# Substitutions in a nanobody against a DUF5678 domain

The target is a DUF5678 domain-containing protein from the TACK group.

Target sequence: MSEILVLFDEYDKNWSWFMEHYEELAERFDGEFVAIYQQRVVDHEKDIGSLMKRIRKKYPLGQVLVEFVSKEKLAFII

Starting nanobody, numbered sequentially along the chain: QVQLVESGGGLVQAGGSLRLSCAASGATSNLVYITWFRQAPGKEREFVAAVDLRDGSTTYLPSVKGRFTISRDNAKNTVYLQMSSLKPEDTAVYYCGGLSRFGDDYPQYRIYWGQGTQVTVSS

Co-folded model of the target and the binder:
């Protein structure tokens, strides 16, 4: 599988997992960014700079989905 | 925020030609790859071709190399897939995908998908 295929495939899987679990993530990590790798939360932080600094050291960035979660956006998703 | 819209799909006889278009709009300055994928019923999504928007280099699935050509028109923010010598096994929904890279110190990646365009090759 080419490098490009891996990037697109991992993004789709992580995004689907994120959407499926959004309510749980928003309850647990309200007001934070969550980092998702291989369909698991691997880190979270209020400050995206600090989060990305840690993530870039541990993971291939193209395979980590970083998203903001908020209880205010539950109505948007539900 | 990037939108990708595919067009140009349709029904064509084996041996025929078809040109697909992928029009990009929105925050396109951060796009680094435009990619074509295809998916036939009951099969996994398959890479077809990609262009690196920074240097114009191209990559092809071996089974389409020499038959398909990916190209771009920077003035229109559009990438084309020229398909020739089409075979029934090329029948699929063709998707345009884009990969963007944001930030210098803390790069983030985003992937965007179009809706797909049906290509049907009859024997």
């Amino acid at each position: 599988m080419s490098e490009i295929l891996v990037l697109f495939d991992e993004y789709d899987k992580n995004w689907s997992w994120f959407m499926e679990h959004y309510e749980e993530l928003a309850e647990r990590f309200d007001g934070e960014f969550v980092a998702i790798y291989q369909q698991r939360v691997v880190d979270h932080e209020k400050d995206i700079g600090s989060l990305m600094k840690r993530i870039r050291k541990k993971y291939p960035l193209g395979q980590v989905l970083v998203e903001f979660v908020s209880k205010e956006k539950l109505a948007f998703i539900i | 925020q990037v939108q990708l819209v595919e067009s140009g799909g349709g029904l064509v006889q084996a041996g025929g030609s078809l040109r697909l278009s992928c029009a990009a709009s929105g925050a396109t300055s951060n796009l680094v790859y435009i990619t074509w994928f295809r998916q036939a019923p009951g099969k996994e999504r398959e890479f077809v071709a990609a262009v690196d928007l920074r240097d114009g280099s191209t990559t092809y699935l071996p089974s389409v190399k020499g038959r398909f050509t990916i190209s771009r028109d920077n003035a229109k923010n559009t990438v084309y897939l020229q398909m020739s010598s089409l075979k029934p096994e090329d029948t699929a929904v063709y998707y345009c995908g884009g990969l963007s890279r944001f930030g210098d110190d803390y790069p983030q990646y985003r992937i965007y998908w179009g809706q797909g365009t049906q290509v049907t090759v009859s024997s």

Every structure and binding effect described here is computed rather than measured.

## G98P

Binder G98 lies in CDR3. The starting design has no reliable pose, so its contacts are unknown. With proline here, predicted affinity decreases and the pose stays uncertain. Proline restricts a backbone that glycine leaves flexible, which may not suit this loop. The starting design remains the current lead.

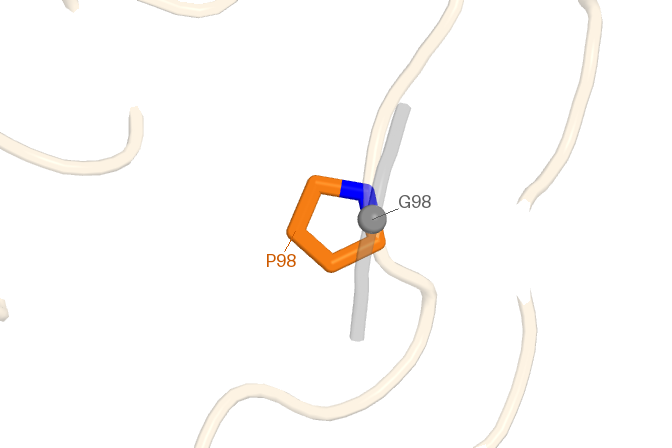
G98P, with the old binder laid onto the new pose and no target residue close enough to draw; close-ups show old side chains in gray, new ones in orange and target residues in blue. The close-ups each come from a single predicted structure, whose polar contacts are dashed; the text follows the consensus of the predictions, so the two can differ.

## R110Q and I111T

These substitutions remove a charge and a hydrophobic side chain from CDR3, where no contacts can yet be assigned. Computed binding goes down. Without a dependable pose, the loss has no structural explanation, and neither substitution is kept.

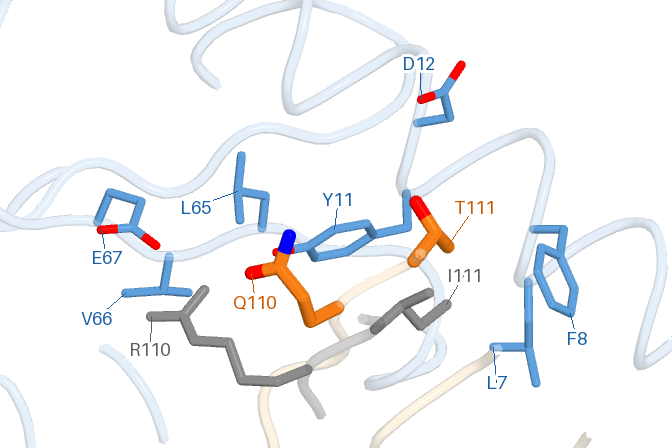
R110Q and I111T with target F8, Y11, V66 and E67.

## T35F and R110T

Binder T35 in CDR1 becomes aromatic, while R110 becomes small and neutral; neither has known partners. The pair is expected to reduce affinity and is dropped. Added bulk or lost charge could be responsible, but the placement remains too uncertain to tell.

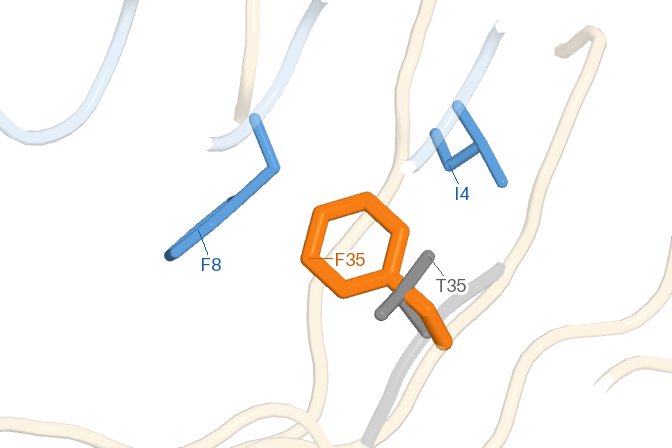
T35F with target I4 and F8, the old binder laid onto the new pose.

## S57N and P107D

This variant alters binder S57 in CDR2 and P107 in CDR3, again with no contacts to go on. Predicted binding is improved, and the variant becomes the current lead.

A defined pose emerges. D107 lies against target M52 and L61 and forms a salt bridge with target R56, while N57 makes no consistent contact. The charge pairing may help seat CDR3, although the substitutions are not tested separately.

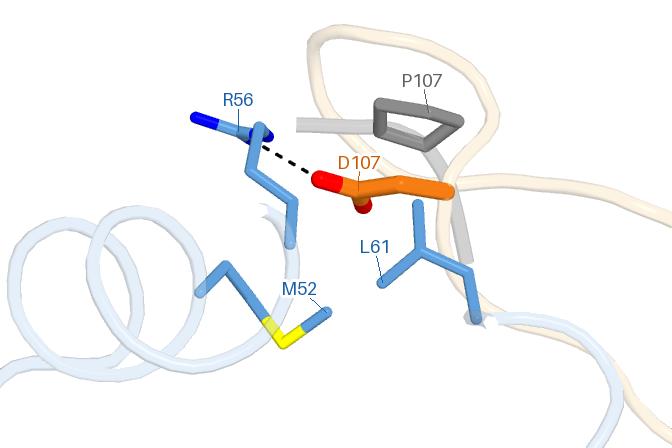
P107D with target M52, R56 and L61.

## Y109R and I111F

In the current lead, binder Y109 rests on target L7, L61 and G62, and I111 on target F8 and Y11. Predicted affinity decreases sharply, so the variant is discarded. It has no reliable pose. Arginine brings charge to a nonpolar patch and phenylalanine may crowd the target's rings; either could disrupt packing.

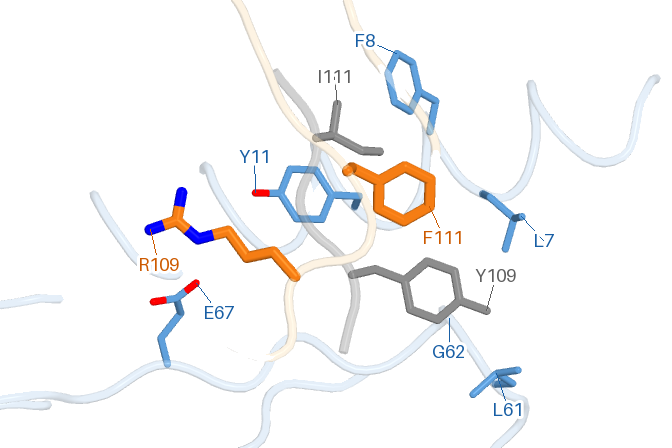
Y109R and I111F with target L7, F8, Y11, L61 and G62.

## G97D

Binder G97, at the base of CDR3, only grazes target F8. With aspartate here, computed binding goes down steeply and the pose becomes uncertain. A carboxylate beside that hydrophobic ring probably lacks both room and a polar partner. Glycine stays.

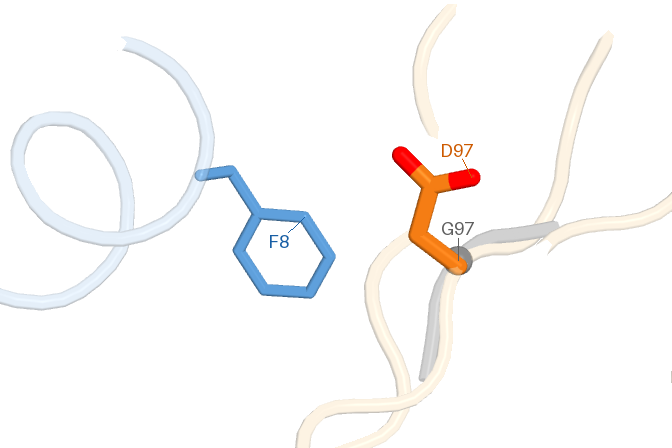
G97D with target F8, the variant laid onto the earlier design's pose.

## D105Q and R110V

Both original residues form salt bridges, binder D105 with target R56 and binder R110 with target E67. Neutralizing them is expected to reduce affinity, and the lead stands. No dependable pose remains. Lost charge pairing is a plausible cause, though each bridge's share is unknown.

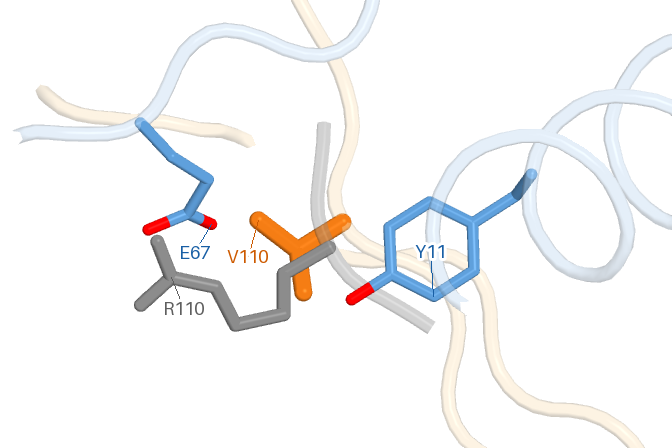
R110V with target Y11 and E67.

## L99V and D105I

Binder L99 sits against target L7 and F8, and D105 pairs with target R56. After both substitutions, predicted binding is essentially unchanged, and the variant is not adopted.

The shorter V99 reaches only F8, while I105 makes a backbone hydrogen bond to R56. Binder D107 loses its contacts, but binder R101 meets target L61 and binder Y106 meets target I48. These gains seem to offset the losses, suggesting that the salt bridges to R56 are replaceable.

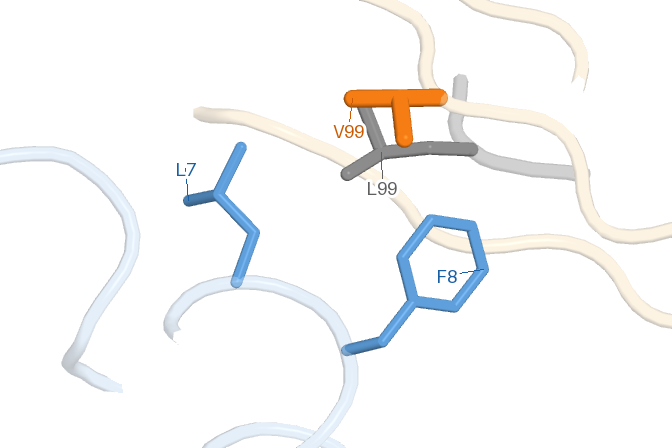
L99V with target L7 and F8.

## L99Y and I111V

Here binder L99, on target L7 and F8, grows into an aromatic residue, while I111, on target F8 and Y11, loses a carbon. Predicted affinity increases, making this the current lead.

Both positions keep their partners. Binder R110 gains packing against target Y11, and D107 lets go of target L61. A larger side chain paired with a smaller one may fit better around F8, but neither can take the credit alone.

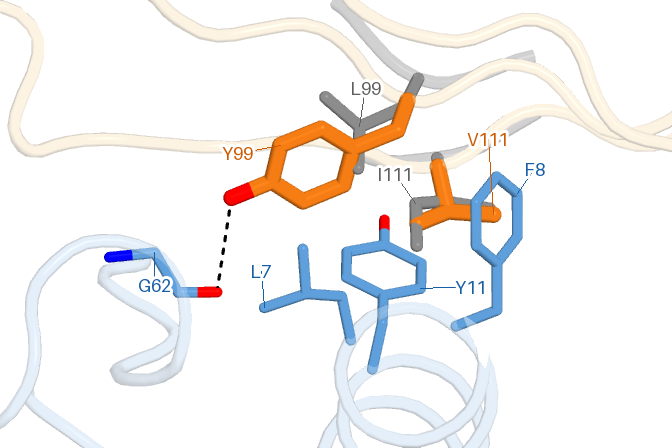
L99Y and I111V with target L7, F8, Y11 and G62.

## G98P and Y99F

Binder G98 lightly brushes target F8, and Y99 lies on target L7 and F8. This variant stiffens the backbone and removes the tyrosine hydroxyl. Predicted binding is greatly reduced, the pose is no longer reliable, and the lead stands. G98P is also unfavorable alone in the starting design, so this result cannot establish the hydroxyl's value.

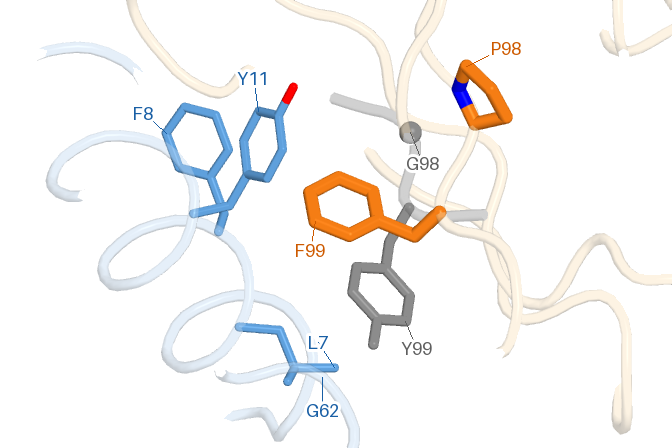
G98P and Y99F with target L7, F8, Y11 and G62.

## V32I

Binder V32 in CDR1 has no persistent contact with the target. Adding one carbon is expected to enhance affinity greatly, and the variant becomes the current lead.

I32 makes no consistent contact either. Elsewhere, binder Q108 gains packing on target V66, and D105 loses its salt bridge to target R56. The contacts do not explain so large a gain; isoleucine may act indirectly, by supporting the binding loops.

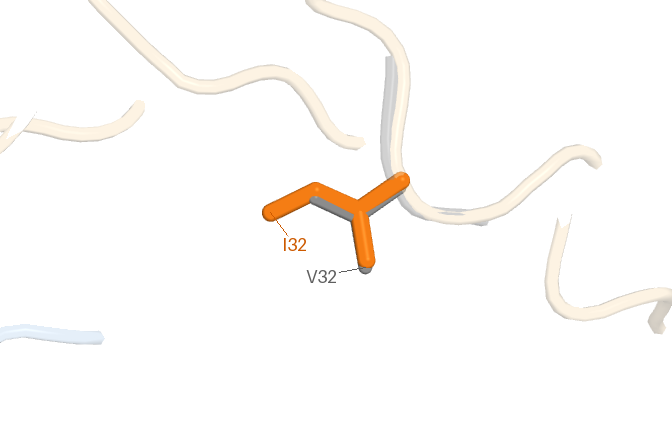
V32I, with no target residue close enough to draw.

## Y99K and Q108M

In this lead, binder Y99 covers target L7 and F8 and hydrogen-bonds to the backbone of target G62. Binder Q108 rests on target M52 and V66. Computed binding goes far down, and the variant, which has no settled pose, is dropped. Methionine looks compatible with those nonpolar neighbors, so a charged lysine replacing the ring is the likelier cause, though this is untested.

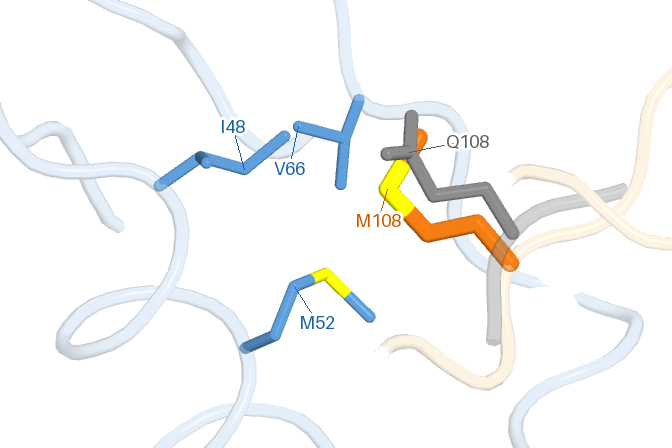
Q108M with target I48, M52 and V66.

## D107N and Y109R

Binder D107 touches target M52 and pairs with target R56, while Y109 lies on target L61 and G62. Predicted affinity decreases markedly, and neither substitution is kept. The pose becomes uncertain. Both changes make the loop more positive near R56, and one removes aromatic packing. Y109R has now appeared in two large losses, each time with another substitution.

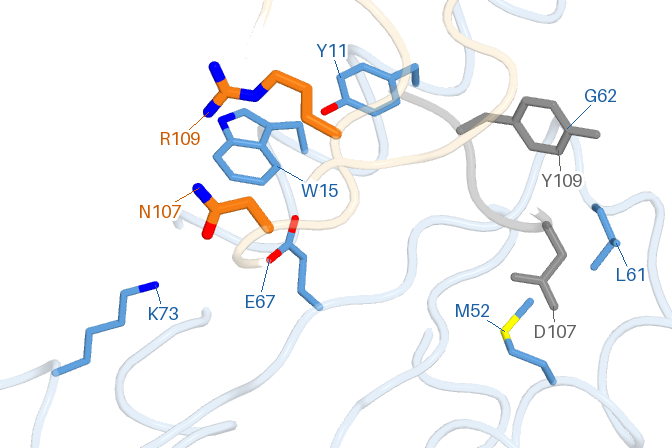
D107N and Y109R with target M52, L61, G62 and E67, the variant laid onto the earlier design's pose.

## Y33N and Y99R

Binder Y33 in CDR1 contacts target I4, and Y99 contacts target L7, F8 and the G62 backbone. Replacing both rings is expected to reduce affinity severely, so the lead stands. No reliable pose is found, probably because asparagine and arginine cover the hydrophobic helix face poorly.

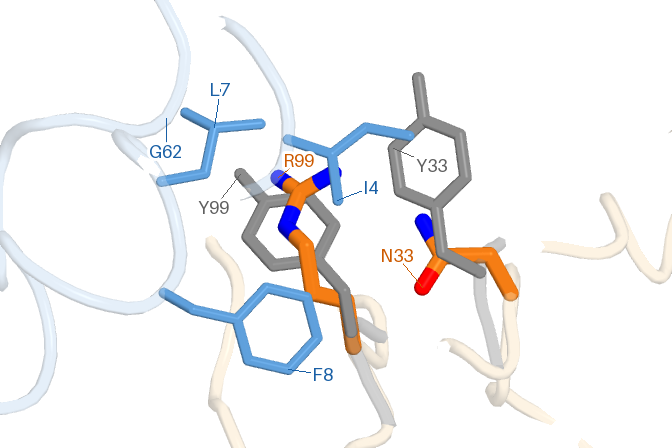
Y33N and Y99R with target I4, L7, F8 and G62.

## Y99L and V111I

These substitutions restore the original residues at binder Y99, which meets target L7, F8 and G62, and V111, which meets target F8 and Y11. Predicted binding is much reduced, the pose turns uncertain, and the reversal is rejected. Leucine and isoleucine support a pose in an earlier lead, so the current arrangement may depend more on tyrosine's ring and hydrogen bond, or on valine's smaller size.

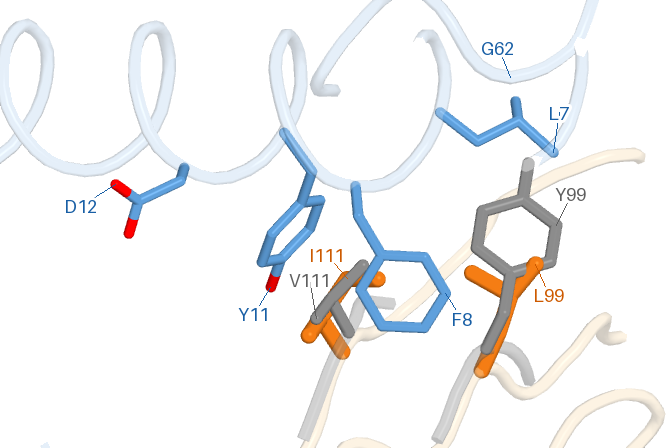
Y99L and V111I with target L7, F8, Y11 and G62.

## R110Y and V111F

Binder R110 lies against target Y11, hydrogen-bonds to the backbone of target V66 and forms a salt bridge with target E67. Binder V111 touches target F8 and Y11. With aromatics at both positions, computed binding goes down sharply, and the variant is set aside without a dependable pose. Tyrosine cannot supply the salt bridge, and phenylalanine may again be too bulky at 111.

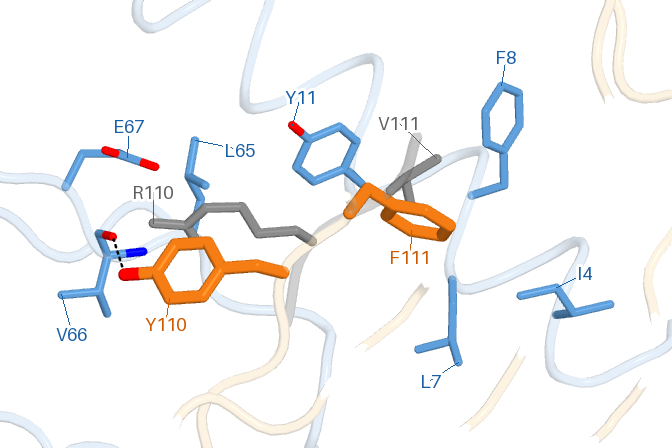
R110Y and V111F with target F8, Y11, V66 and E67.

## Y99A and Q108Y

This variant shrinks binder Y99, on target L7, F8 and G62, and enlarges Q108, on target M52 and V66. Predicted affinity decreases greatly, and the lead is retained.

A pose survives, but A99 touches only F8 and Y108 only M52. Binder D107 loses target M52, and R110 loses its hydrogen bond to target V66. New contacts from binder F47, D105 and Y106 to target L5, R56 and G49, respectively, apparently cannot make up for the looser CDR3 grip.

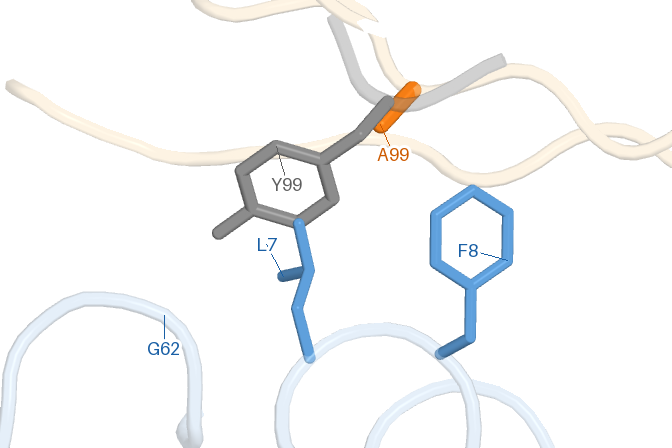
Y99A with target L7, F8 and G62.

## T35A and T59F

Binder T35 touches target F8, and T59 in CDR2 touches target M1. With both threonines replaced, computed binding goes up, and the variant becomes the current lead.

A35 still meets F8, F59 lies on target I4, and binder Y33 gains contact with F8. Alanine may leave more room for the target's ring while phenylalanine extends hydrophobic coverage, but their contributions are not separated.

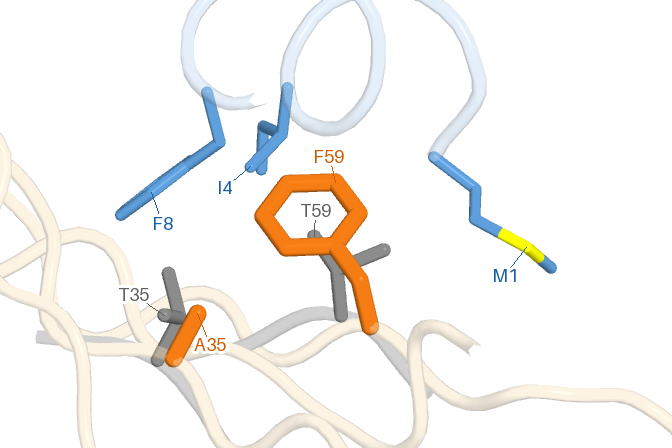
T35A and T59F with target M1, I4 and F8.

## What the predictions favor

The best design carries V32I, T35A, S57N, T59F, L99Y, P107D and I111V. Its predicted binding is greatly improved over the start, and its modelled interface is confident.

Final sequence: QVQLVESGGGLVQAGGSLRLSCAASGATSNLIYIAWFRQAPGKEREFVAAVDLRDGNTFYLPSVKGRFTISRDNAKNTVYLQMSSLKPEDTAVYYCGGYSRFGDDYDQYRVYWGQGTQVTVSS

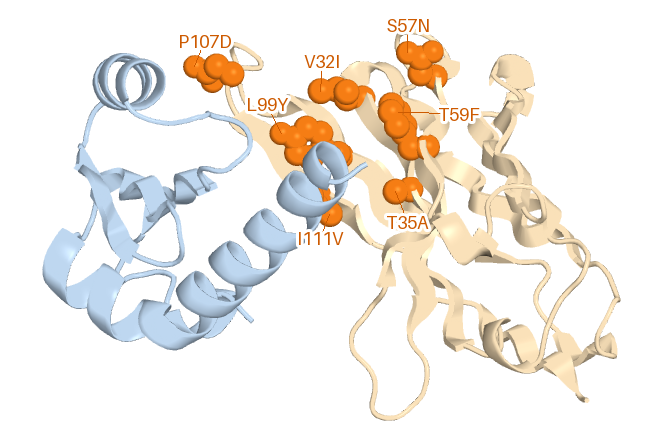
The final complex, with the target in pale blue, the binder in pale orange and side chains that differ from the start as orange spheres.

The predictions favor close hydrophobic coverage of the target's N-terminal helix, centered on F8. Around that ring, the binder combines aromatics (Y33, F37, Y99, W113) with small side chains (A35, V111). Binder A50 and F59 cover target I4, and framework F47 and P62 cover target M1. Isoleucine is favored at binder position 32 despite making no steady contact.

CDR3 extends the interface, with binder D107 on target M52, Q108 on M52 and V66, and Y109 on L61 and G62. Polar groups complement this packing. Binder Y99 hydrogen-bonds to the target G62 backbone, R110 engages the target V66 backbone and E67, and framework R45 and W113 bond to target D12. Salt bridges to target R56 appear dispensable.

The predictions argue against aspartate at binder position 97 and proline at 98, each tested alone. With less certainty, because the evidence comes from paired substitutions, they also disfavor phenylalanine at 35 or 111, loss of R110, and replacing the tyrosines at 33, 99 or 109, particularly with charged or small polar side chains.